User: My starting design is an 88-residue minibinder against Large polyvalent protein associated domain-containing protein. How does it sit on the target?

Target, possibly one domain of the protein: MAYMNKEKKAKIVEAVKAVLPKGWKATFAIRHYSTIVCTIRSGPFDLVSKMDHKSVKEGYPDGFTYININHYHAHTYSSDKEFTATLEKIINALNTDNYDRSDIMTDYFNVGHYIDLQFGSWDKPFKNSAA

Starting binder: DRAREILDEKFAHLYHRFKNLFADFLPFNAGDGALLAEFRAYKDKMEAALERRERHPSDLEPDEQAYRDLRREFYRLRRQYPEILAAQ

Here is the predicted structure of the unmutated complex.
Amino acid sequence: MAYMNKEKKAKIVEAVKAVLPKGWKATFAIRHYSTIVCTIRSGPFDLVSKMDHKSVKEGYPDGFTYININHYHAHTYSSDKEFTATLEKIINALNTDNYDRSDIMTDYFNVGHYIDLQFGSWDKPFKNSAA
Amino acid sequence: DRAREILDEKFAHLYHRFKNLFADFLPFNAGDGALLAEFRAYKDKMEAALERRERHPSDLEPDEQAYRDLRREFYRLRRQYPEILAAQ
């Protein structure tokens, strides 16, 4: 059964901080006792420019810039190979001591923990600290 | 209670799958306002169901039905976006 507590979180946070580039600021939360939520709050880059997909540049209808990352498909967001490699390192760190032995066909779930990676949040967009 | 734990994990897994589906949707479909509204409505339903679980953890049957309904809707949403299902 998926489980997240302060001790598991602390180990994962240490691993993420070891690979987080200078100037990137992240917050971490536990959601529903099962999920680590990593929110990149700010960094010294323009997020929309870095994630060159057109839809990212248009933002949400309410004008906020907020980007959820599907951590299984991190390579689909940016043509910047270094940025993509950084995302992959962060995801690997978020997977510290993780496993997935689930069987979706039978609704059997046996996961170490779930990961939610995002830039900004619904109510607080990502901030370019170089601006 | 084992039944509570199983149900809570089902909701957590479904939320996780939805979050990833929405993450795949937005970069390619931000201009489809009606469908974006469907995704946001689904998210609100998931959040309400999780909040109800927290308030009434012993009352399993309504939440088991809610899980089945949300699971059905998830697969309906997923089917609408075959390009999201492809490996990227």
């Amino acid at each position: 059964m998926a489980y997240m507590n302060k001790e598991k979180k602390a180990k994962i946070v240490e691993a993420v901080k070891a690979v987080l580039p200078k100037g990137w600021k992240a917050t971490f939360a536990i959601r529903h006792y099962s999920t680590i939520v990593c929110t990149i709050r700010s960094g010294p880059f323009d997020l929309v420019s870095k994630m060159d997909h057109k839809s990212v540049k248009e933002g949400y209808p309410d004008g906020f810039t907020y980007i959820n990352i599907n951590h299984y498909h991190a390579h689909t967001y940016s043509s910047d190979k270094e940025f993509t490699a950084t995302l992959e390192k962060i995801i690997n760190a978020l997977n510290t001591d993780n496993y997935d032995r689930s069987d979706i066909m039978t609704d059997y779930f046996n996961v170490g923990h779930y990961i939610d990676l995002q830039f900004g949040s619904w109510d607080k967009p990502f901030k370019n600290s170089a601006a | 209670d084992r039944a509570r734990e199983i149900l809570d994990e089902k909701f957590a897994h479904l939320y996780h799958r939805f979050k990833n589906l929405f993450a795949d949707f937005l970069p390619f479909n931000a201009g489809d306002g009606a469908l974006l509204a469907e995704f946001r409505a689904y998210k609100d339903k998931m959040e309400a169901a999780l909040e109800r679980r927290e308030r009434h953890p012993s009352d399993l049957e309504p939440d088991e039905q809610a899980y089945r309904d949300l699971r059905r809707e998830f697969y309906r949403l997923r089917r609408q976006y075959p390009e999201i299902l492809a490996a990227q």

Advisor: Helix 1 supplies most of the interface. Its early residues meet target M1, F109 and Y114, while its later ones reach target D116, N68 to N70, H53 and Y60. Helix 2 touches target H32 and W122, and helix 3 reaches target D107. All structures and binding effects here are computed predictions, not measurements.

User: Binder I6 touches target M1, and binder K10 rests on target F109. Is the I6G+K10R variant worse at binding than the start?

Advisor: No, they're predicted to be comparable, so the start remains the working design. G6 loses target M1, while R10 keeps target F109 and adds a salt bridge to target D107. The loss and gain may cancel, or both may matter little.

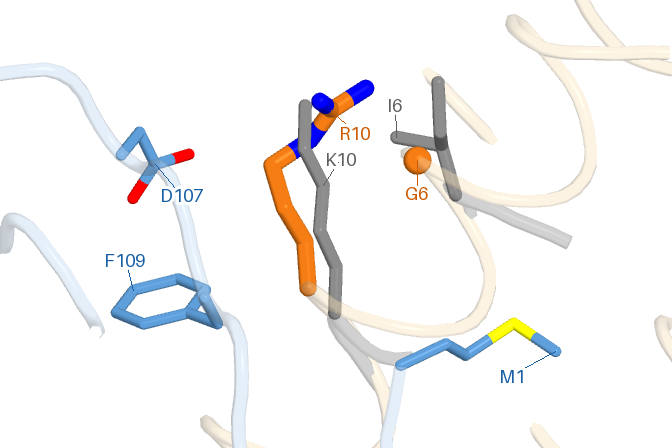
I6G+K10R near target M1, D107 and F109, with old side chains gray, new ones orange and target residues blue. Here and below, any dashes link polar atoms that lie close in one sampled model; the description keeps to bonds found in a majority of the models.

User: Binder A23 lies against target N68, I69 and N70. I only have budget for variants that improve binding. Does A23W qualify?

Advisor: It doesn't; predicted binding falls sharply, and A23 stays. The variant has no reliable placement on the target. A bulky indole probably cannot fit where a methyl group lets the helix approach closely.

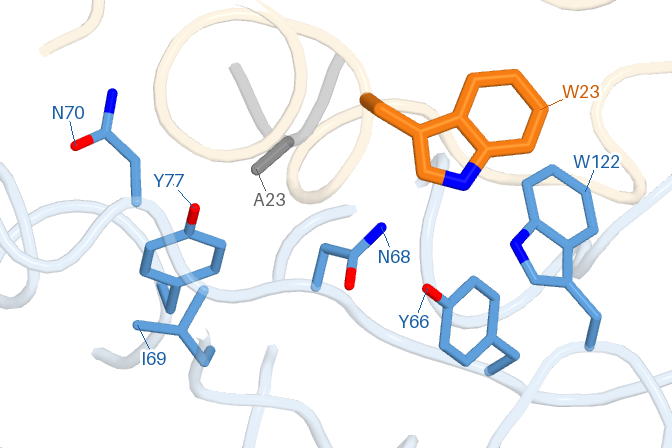
A23W laid onto the earlier design's pose, near target N68, I69 and N70.

User: Binder H13 contacts target F109 and Y114. Can I order H13V without worrying about losing binding?

Advisor: No, binding is expected to drop steeply, so keep H13. No trustworthy pose emerges. Valine may be too short to reach those aromatic rings, and its branched side chain is a poor fit for helices.

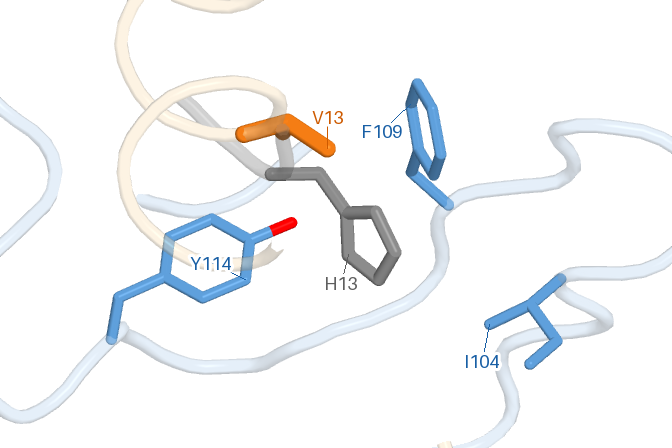
H13V with target I104, F109 and Y114.

User: Binder E9 touches target M1, A2 and F109, and hydrogen-bonds to that alanine's backbone. Is binding lower or higher after E9G?

Advisor: Higher, in the prediction, so E9G enters the working design. G9 only grazes target M1, F109 and Y114, but binder E47 gains a hydrogen bond to target H32, and binder E54 meets target Y33. Removing the side chain may let the binder settle more comfortably.

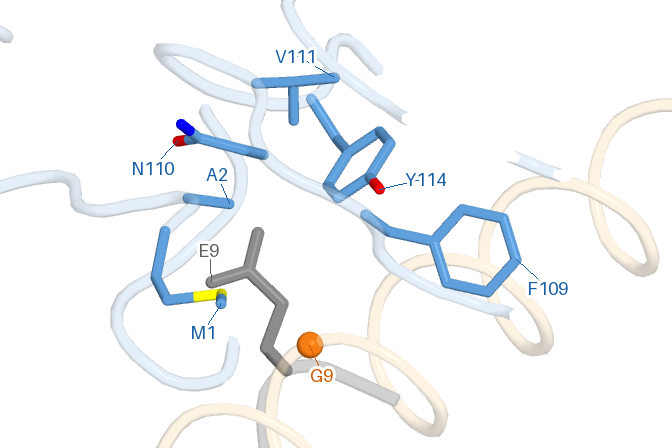
E9G near target M1, A2, F109 and Y114.

User: Binder F28 has no lasting target contact, and E47 has that bond to target H32. Does F28M+E47M bind worse than the working design?

Advisor: Yes, far worse by prediction, and neither substitution is kept. The pose is too uncertain to read. Methionine cannot replace glutamate's hydrogen bond, though F28 might also support the binder's fold.

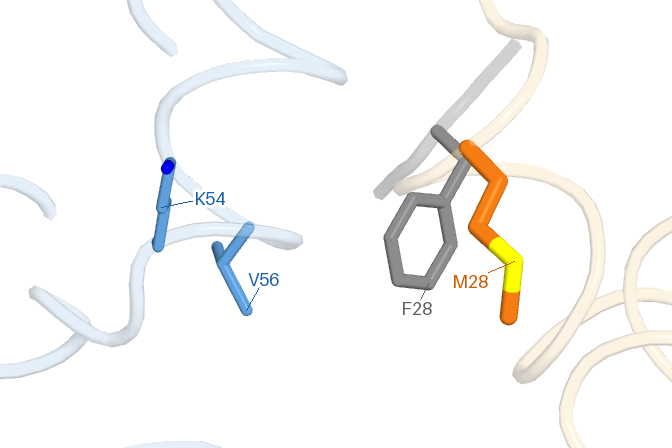
F28M with target K54 and V56.

User: Binder P62, in helix 3, makes no regular contact with the target. Does P62E earn a place in my budget?

Advisor: It doesn't; computed binding is flat, so P62 stays. E62 is likewise off the interface. Binder E54 picks up contact with target H32 while binder Y15 loses target R31, with no evident net effect.

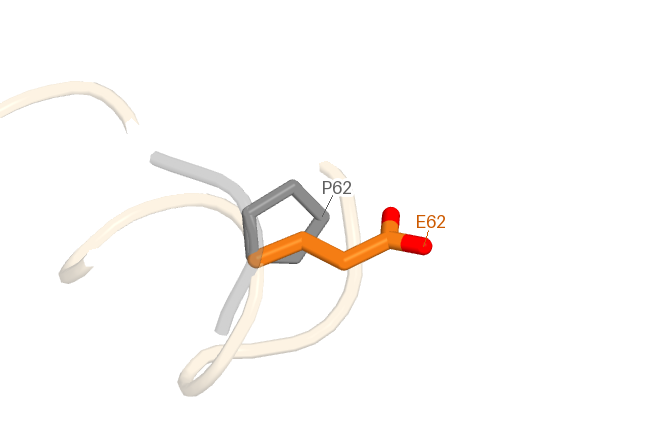
P62E, with no target residue close enough to draw.

User: Binder E5 brushes target M1, and binder L26 leans on target Y60. Can I safely order E5A+L26K?

Advisor: No, predicted binding drops a long way, so the pair is left out. A5 still brushes target M1. K26 keeps target Y60 and hydrogen-bonds to target Y66, but binder K19 loses its salt bridge to target D116, and binder E54 a hydrogen bond to target H32. A charge may suit this aromatic patch less than leucine does, although E5A could share the blame.

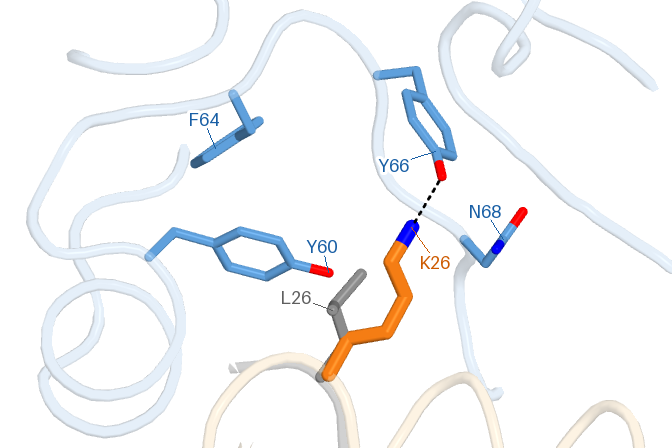
L26K among target Y60, F64, Y66 and N68.

User: Binder D63, in helix 3, has no stable partner on the target. Is binding lower or higher after D63Q?

Advisor: Higher, as modelled, and D63Q joins E9G in the working design. Q63 has no stable partner either, and binder E54 loses its contacts with target H32 and Y33. The contacts don't explain this gain.

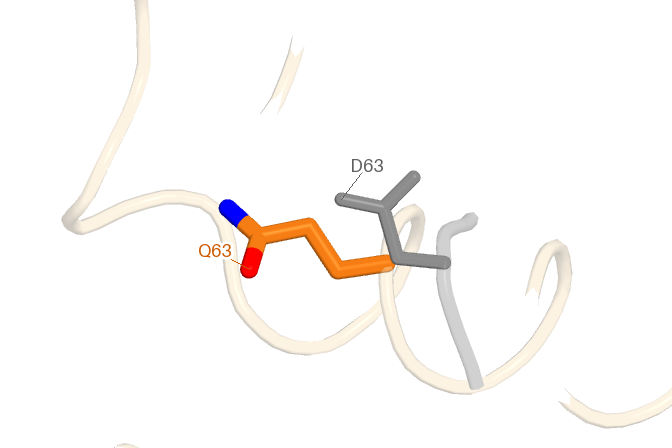
D63Q, with no target residue within drawing range.

User: Binder G9 just skims target M1, F109 and Y114. Is G9A worse at binding than the working design?

Advisor: Yes, it's predicted to be worse, so glycine stays. A9 presses on target M1 and F109, while binder I6 loses target Y108. With both glutamate and alanine trailing glycine, this spot seems to have little room for a side chain.

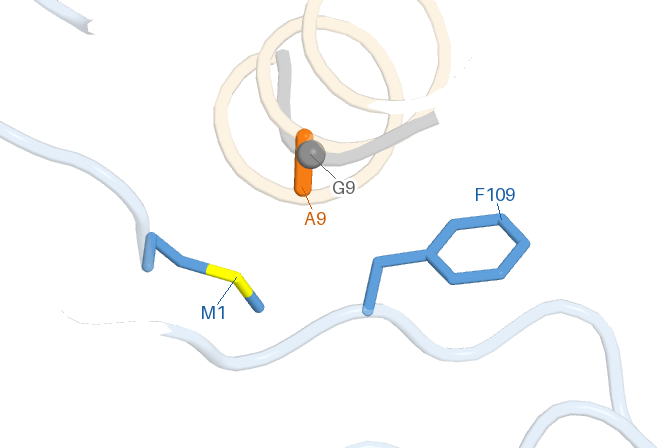
G9A beside target M1 and F109.

User: Binder K10 now touches target D107 and F109, and binder A12 sits on target Y114. Does K10R+A12R qualify as an improvement?

Advisor: It doesn't; modelled binding goes far down, and both are set aside. Yet R10 forms a salt bridge with target D107, and R12 hydrogen-bonds to target S34 and the target H32 backbone. New bonds may not repay the cost of crowding or burying a charge. A12R is the likelier culprit, since K10R is tolerated alongside I6G, but no variant isolates it.

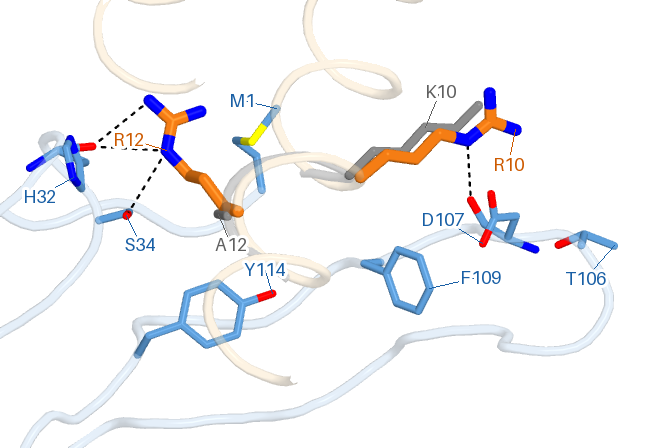
K10R+A12R near target H32, S34, D107, F109 and Y114.

User: Binder E47 hydrogen-bonds to target H32, and the binder's terminal Q88 touches target H73. Can I order E47R+Q88R without risking binding?

Advisor: No, expect a large loss; the working design is unchanged. There is no dependable pose to inspect. Reversing the charge beside target H32 is a plausible cause, but Q88R may also contribute.

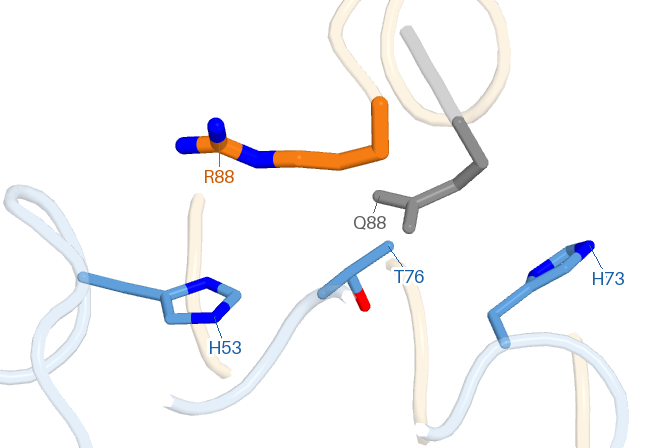
Q88R with target H53, H73 and T76.

User: Binder K19 has a salt bridge to target D116 and a hydrogen bond to the target I115 backbone. Binder P27 touches target V56 and shares a backbone hydrogen bond with target G59. Is binding lower or higher after K19T+P27R?

Advisor: Higher, by prediction, and both are carried forward. T19 only grazes target R31 and D116. R27 forms a salt bridge with target D52, hydrogen-bonds to target D52, K54 and T76, and lies against target H53 and Y77. The binder L26 backbone also bonds to target S55. Arginine's reach and charged tip appear to suit this polar patch, though either substitution could contribute to the gain.

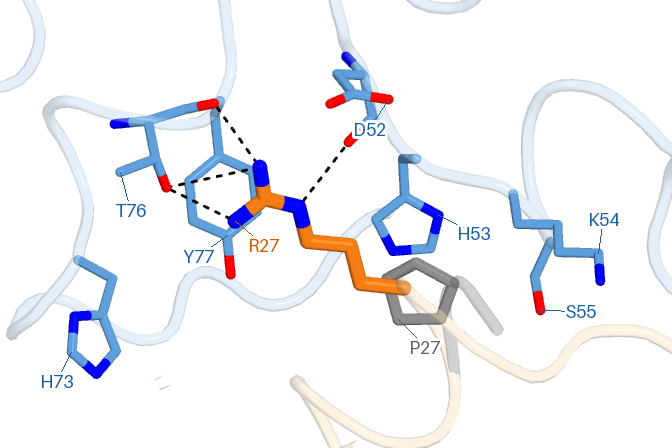
P27R among target D52, H53, K54, T76 and Y77.

User: Binder A30, in the loop after helix 1, nestles against target K54 and S55. Does A30E bind worse?

Advisor: Yes, computed binding is weaker, so A30 stays. Despite their opposite charges, E30 hardly touches target K54, and binder R27 loses hydrogen bonds to the backbone of target D52 and K54. The longer side chain may unsettle this end of the helix.

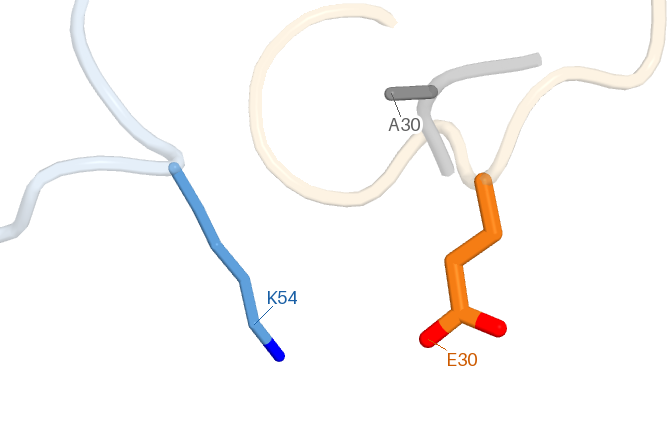
A30E beside target K54, with the old binder laid onto the new pose.

User: Binder D8 has no consistent target contact, while E47 both touches and hydrogen-bonds to target H32. Is D8L+E47D worth my budget?

Advisor: It isn't; predicted binding goes down, and neither is retained. L8 stays off the target, and D47 scarcely reaches target H32, losing the bond. Aspartate keeps the charge but may be too short, although an effect of D8L can't be excluded.

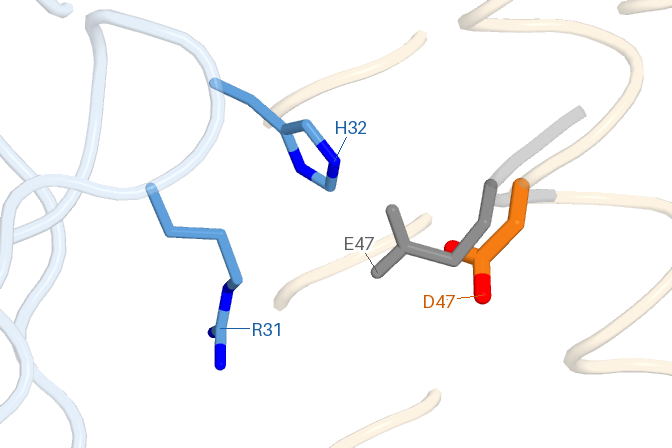
E47D with target R31 and H32.

User: Binder R27 engages target D52, H53, K54, T76 and Y77. Can I order R27V and keep my binding?

Advisor: No, binding is expected to drop, so R27 remains. V27 touches target S55, V56 and Y77 but has none of arginine's polar bonds, and binder L26 loses its bond to target S55. Hydrogen bonds gained elsewhere apparently don't compensate. Since T19 is unchanged, this supports a contribution from the arginine itself.

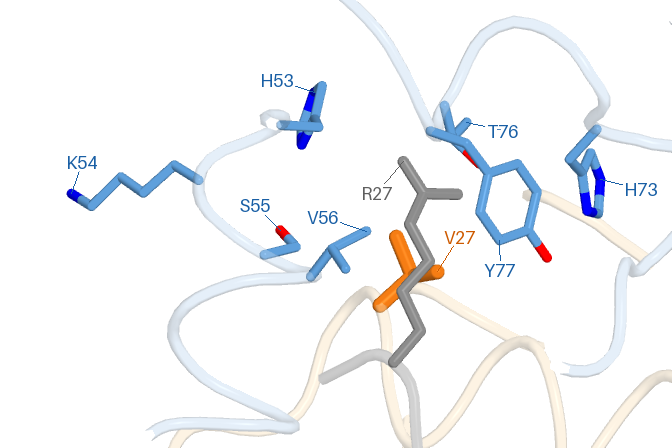
R27V near target S55, V56 and Y77.

User: Binder L50, in helix 2, rests against target H32. Is binding lower or higher after L50E?

Advisor: Much lower in the prediction, so leucine stays. E50 still touches target H32, but binder E47 no longer packs against it. That ring probably favors a nonpolar neighbor here, and another carboxylate could repel E47.

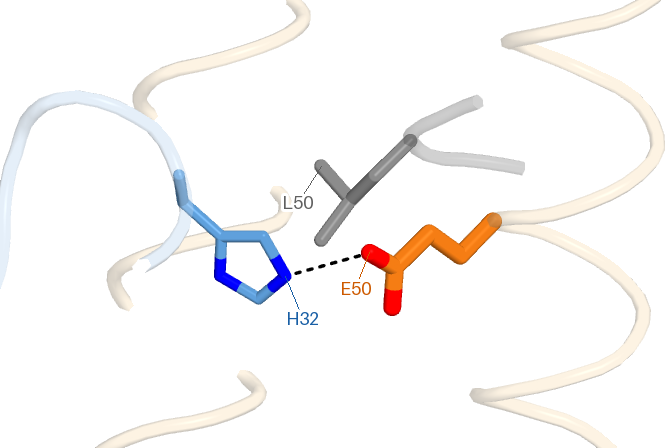
L50E beside target H32.

User: Binder N20 contacts target N70 and Y72, and binder R40 lightly touches target Y66. Is N20R+R40I worse at binding than the working design?

Advisor: No, they're comparable as modelled, and the working design stands. R20 keeps those neighbors, hydrogen-bonds to target N68 and I69, and forms a salt bridge with target D116. I40 has no steady partner, and binder H16 loses its hold on target H71, which may offset the gains.

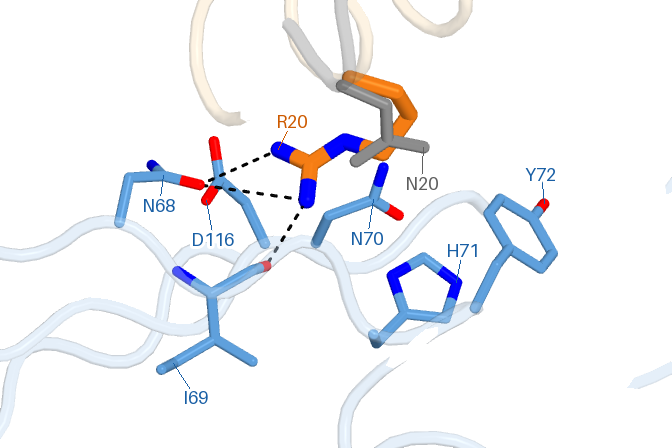
N20R among target N68 to Y72 and D116.

User: Which design is best overall?

Advisor: The one carrying E9G+K19T+P27R+D63Q. It is predicted to bind far better than the start, with a confidently modelled interface.

Its sequence: DRAREILDGKFAHLYHRFTNLFADFLRFNAGDGALLAEFRAYKDKMEAALERRERHPSDLEPQEQAYRDLRREFYRLRRQYPEILAAQ

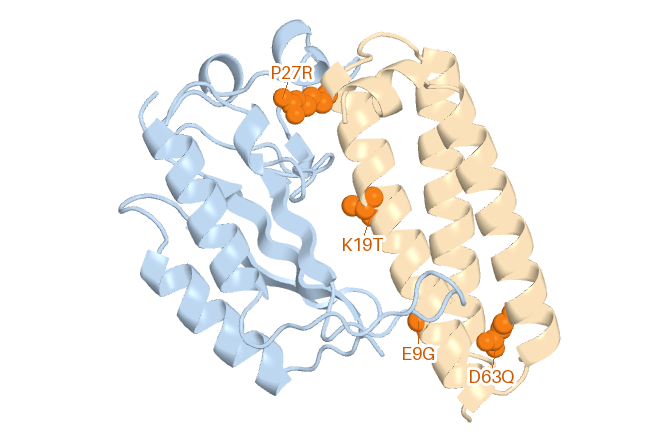
The whole final complex, with the target pale blue, the binder pale orange and side chains that differ from the start as orange spheres.

User: What does this target want from a binder?

Advisor: The predictions favor a closely fitting helix 1, with glycine at 9, alanine at 23 and probably a small residue at 12. Binder I6, K10, A12 and H13 cover the aromatic patch of target Y108, F109 and Y114, with histidine much preferred to valine at 13. Polar binder H16, N20 and D24 meet target N70 to Y72.

At the helix's far end, they favor arginine at 27, reaching target D52 and T76, a compact alanine at 30, and probably leucine at 26 against target Y60. On helix 2, nonpolar L50 and hydrogen-bonding E47 hold target H32. Every variant replacing E47 fares worse, though each carries a second substitution. Away from the interface, Q63 is favored for no visible reason.

They argue against adding bulk where the binder approaches closely, putting glutamate at 30 or 50, and judging a substitution by its new bonds alone, since an added salt bridge can accompany unchanged or much weaker predicted binding.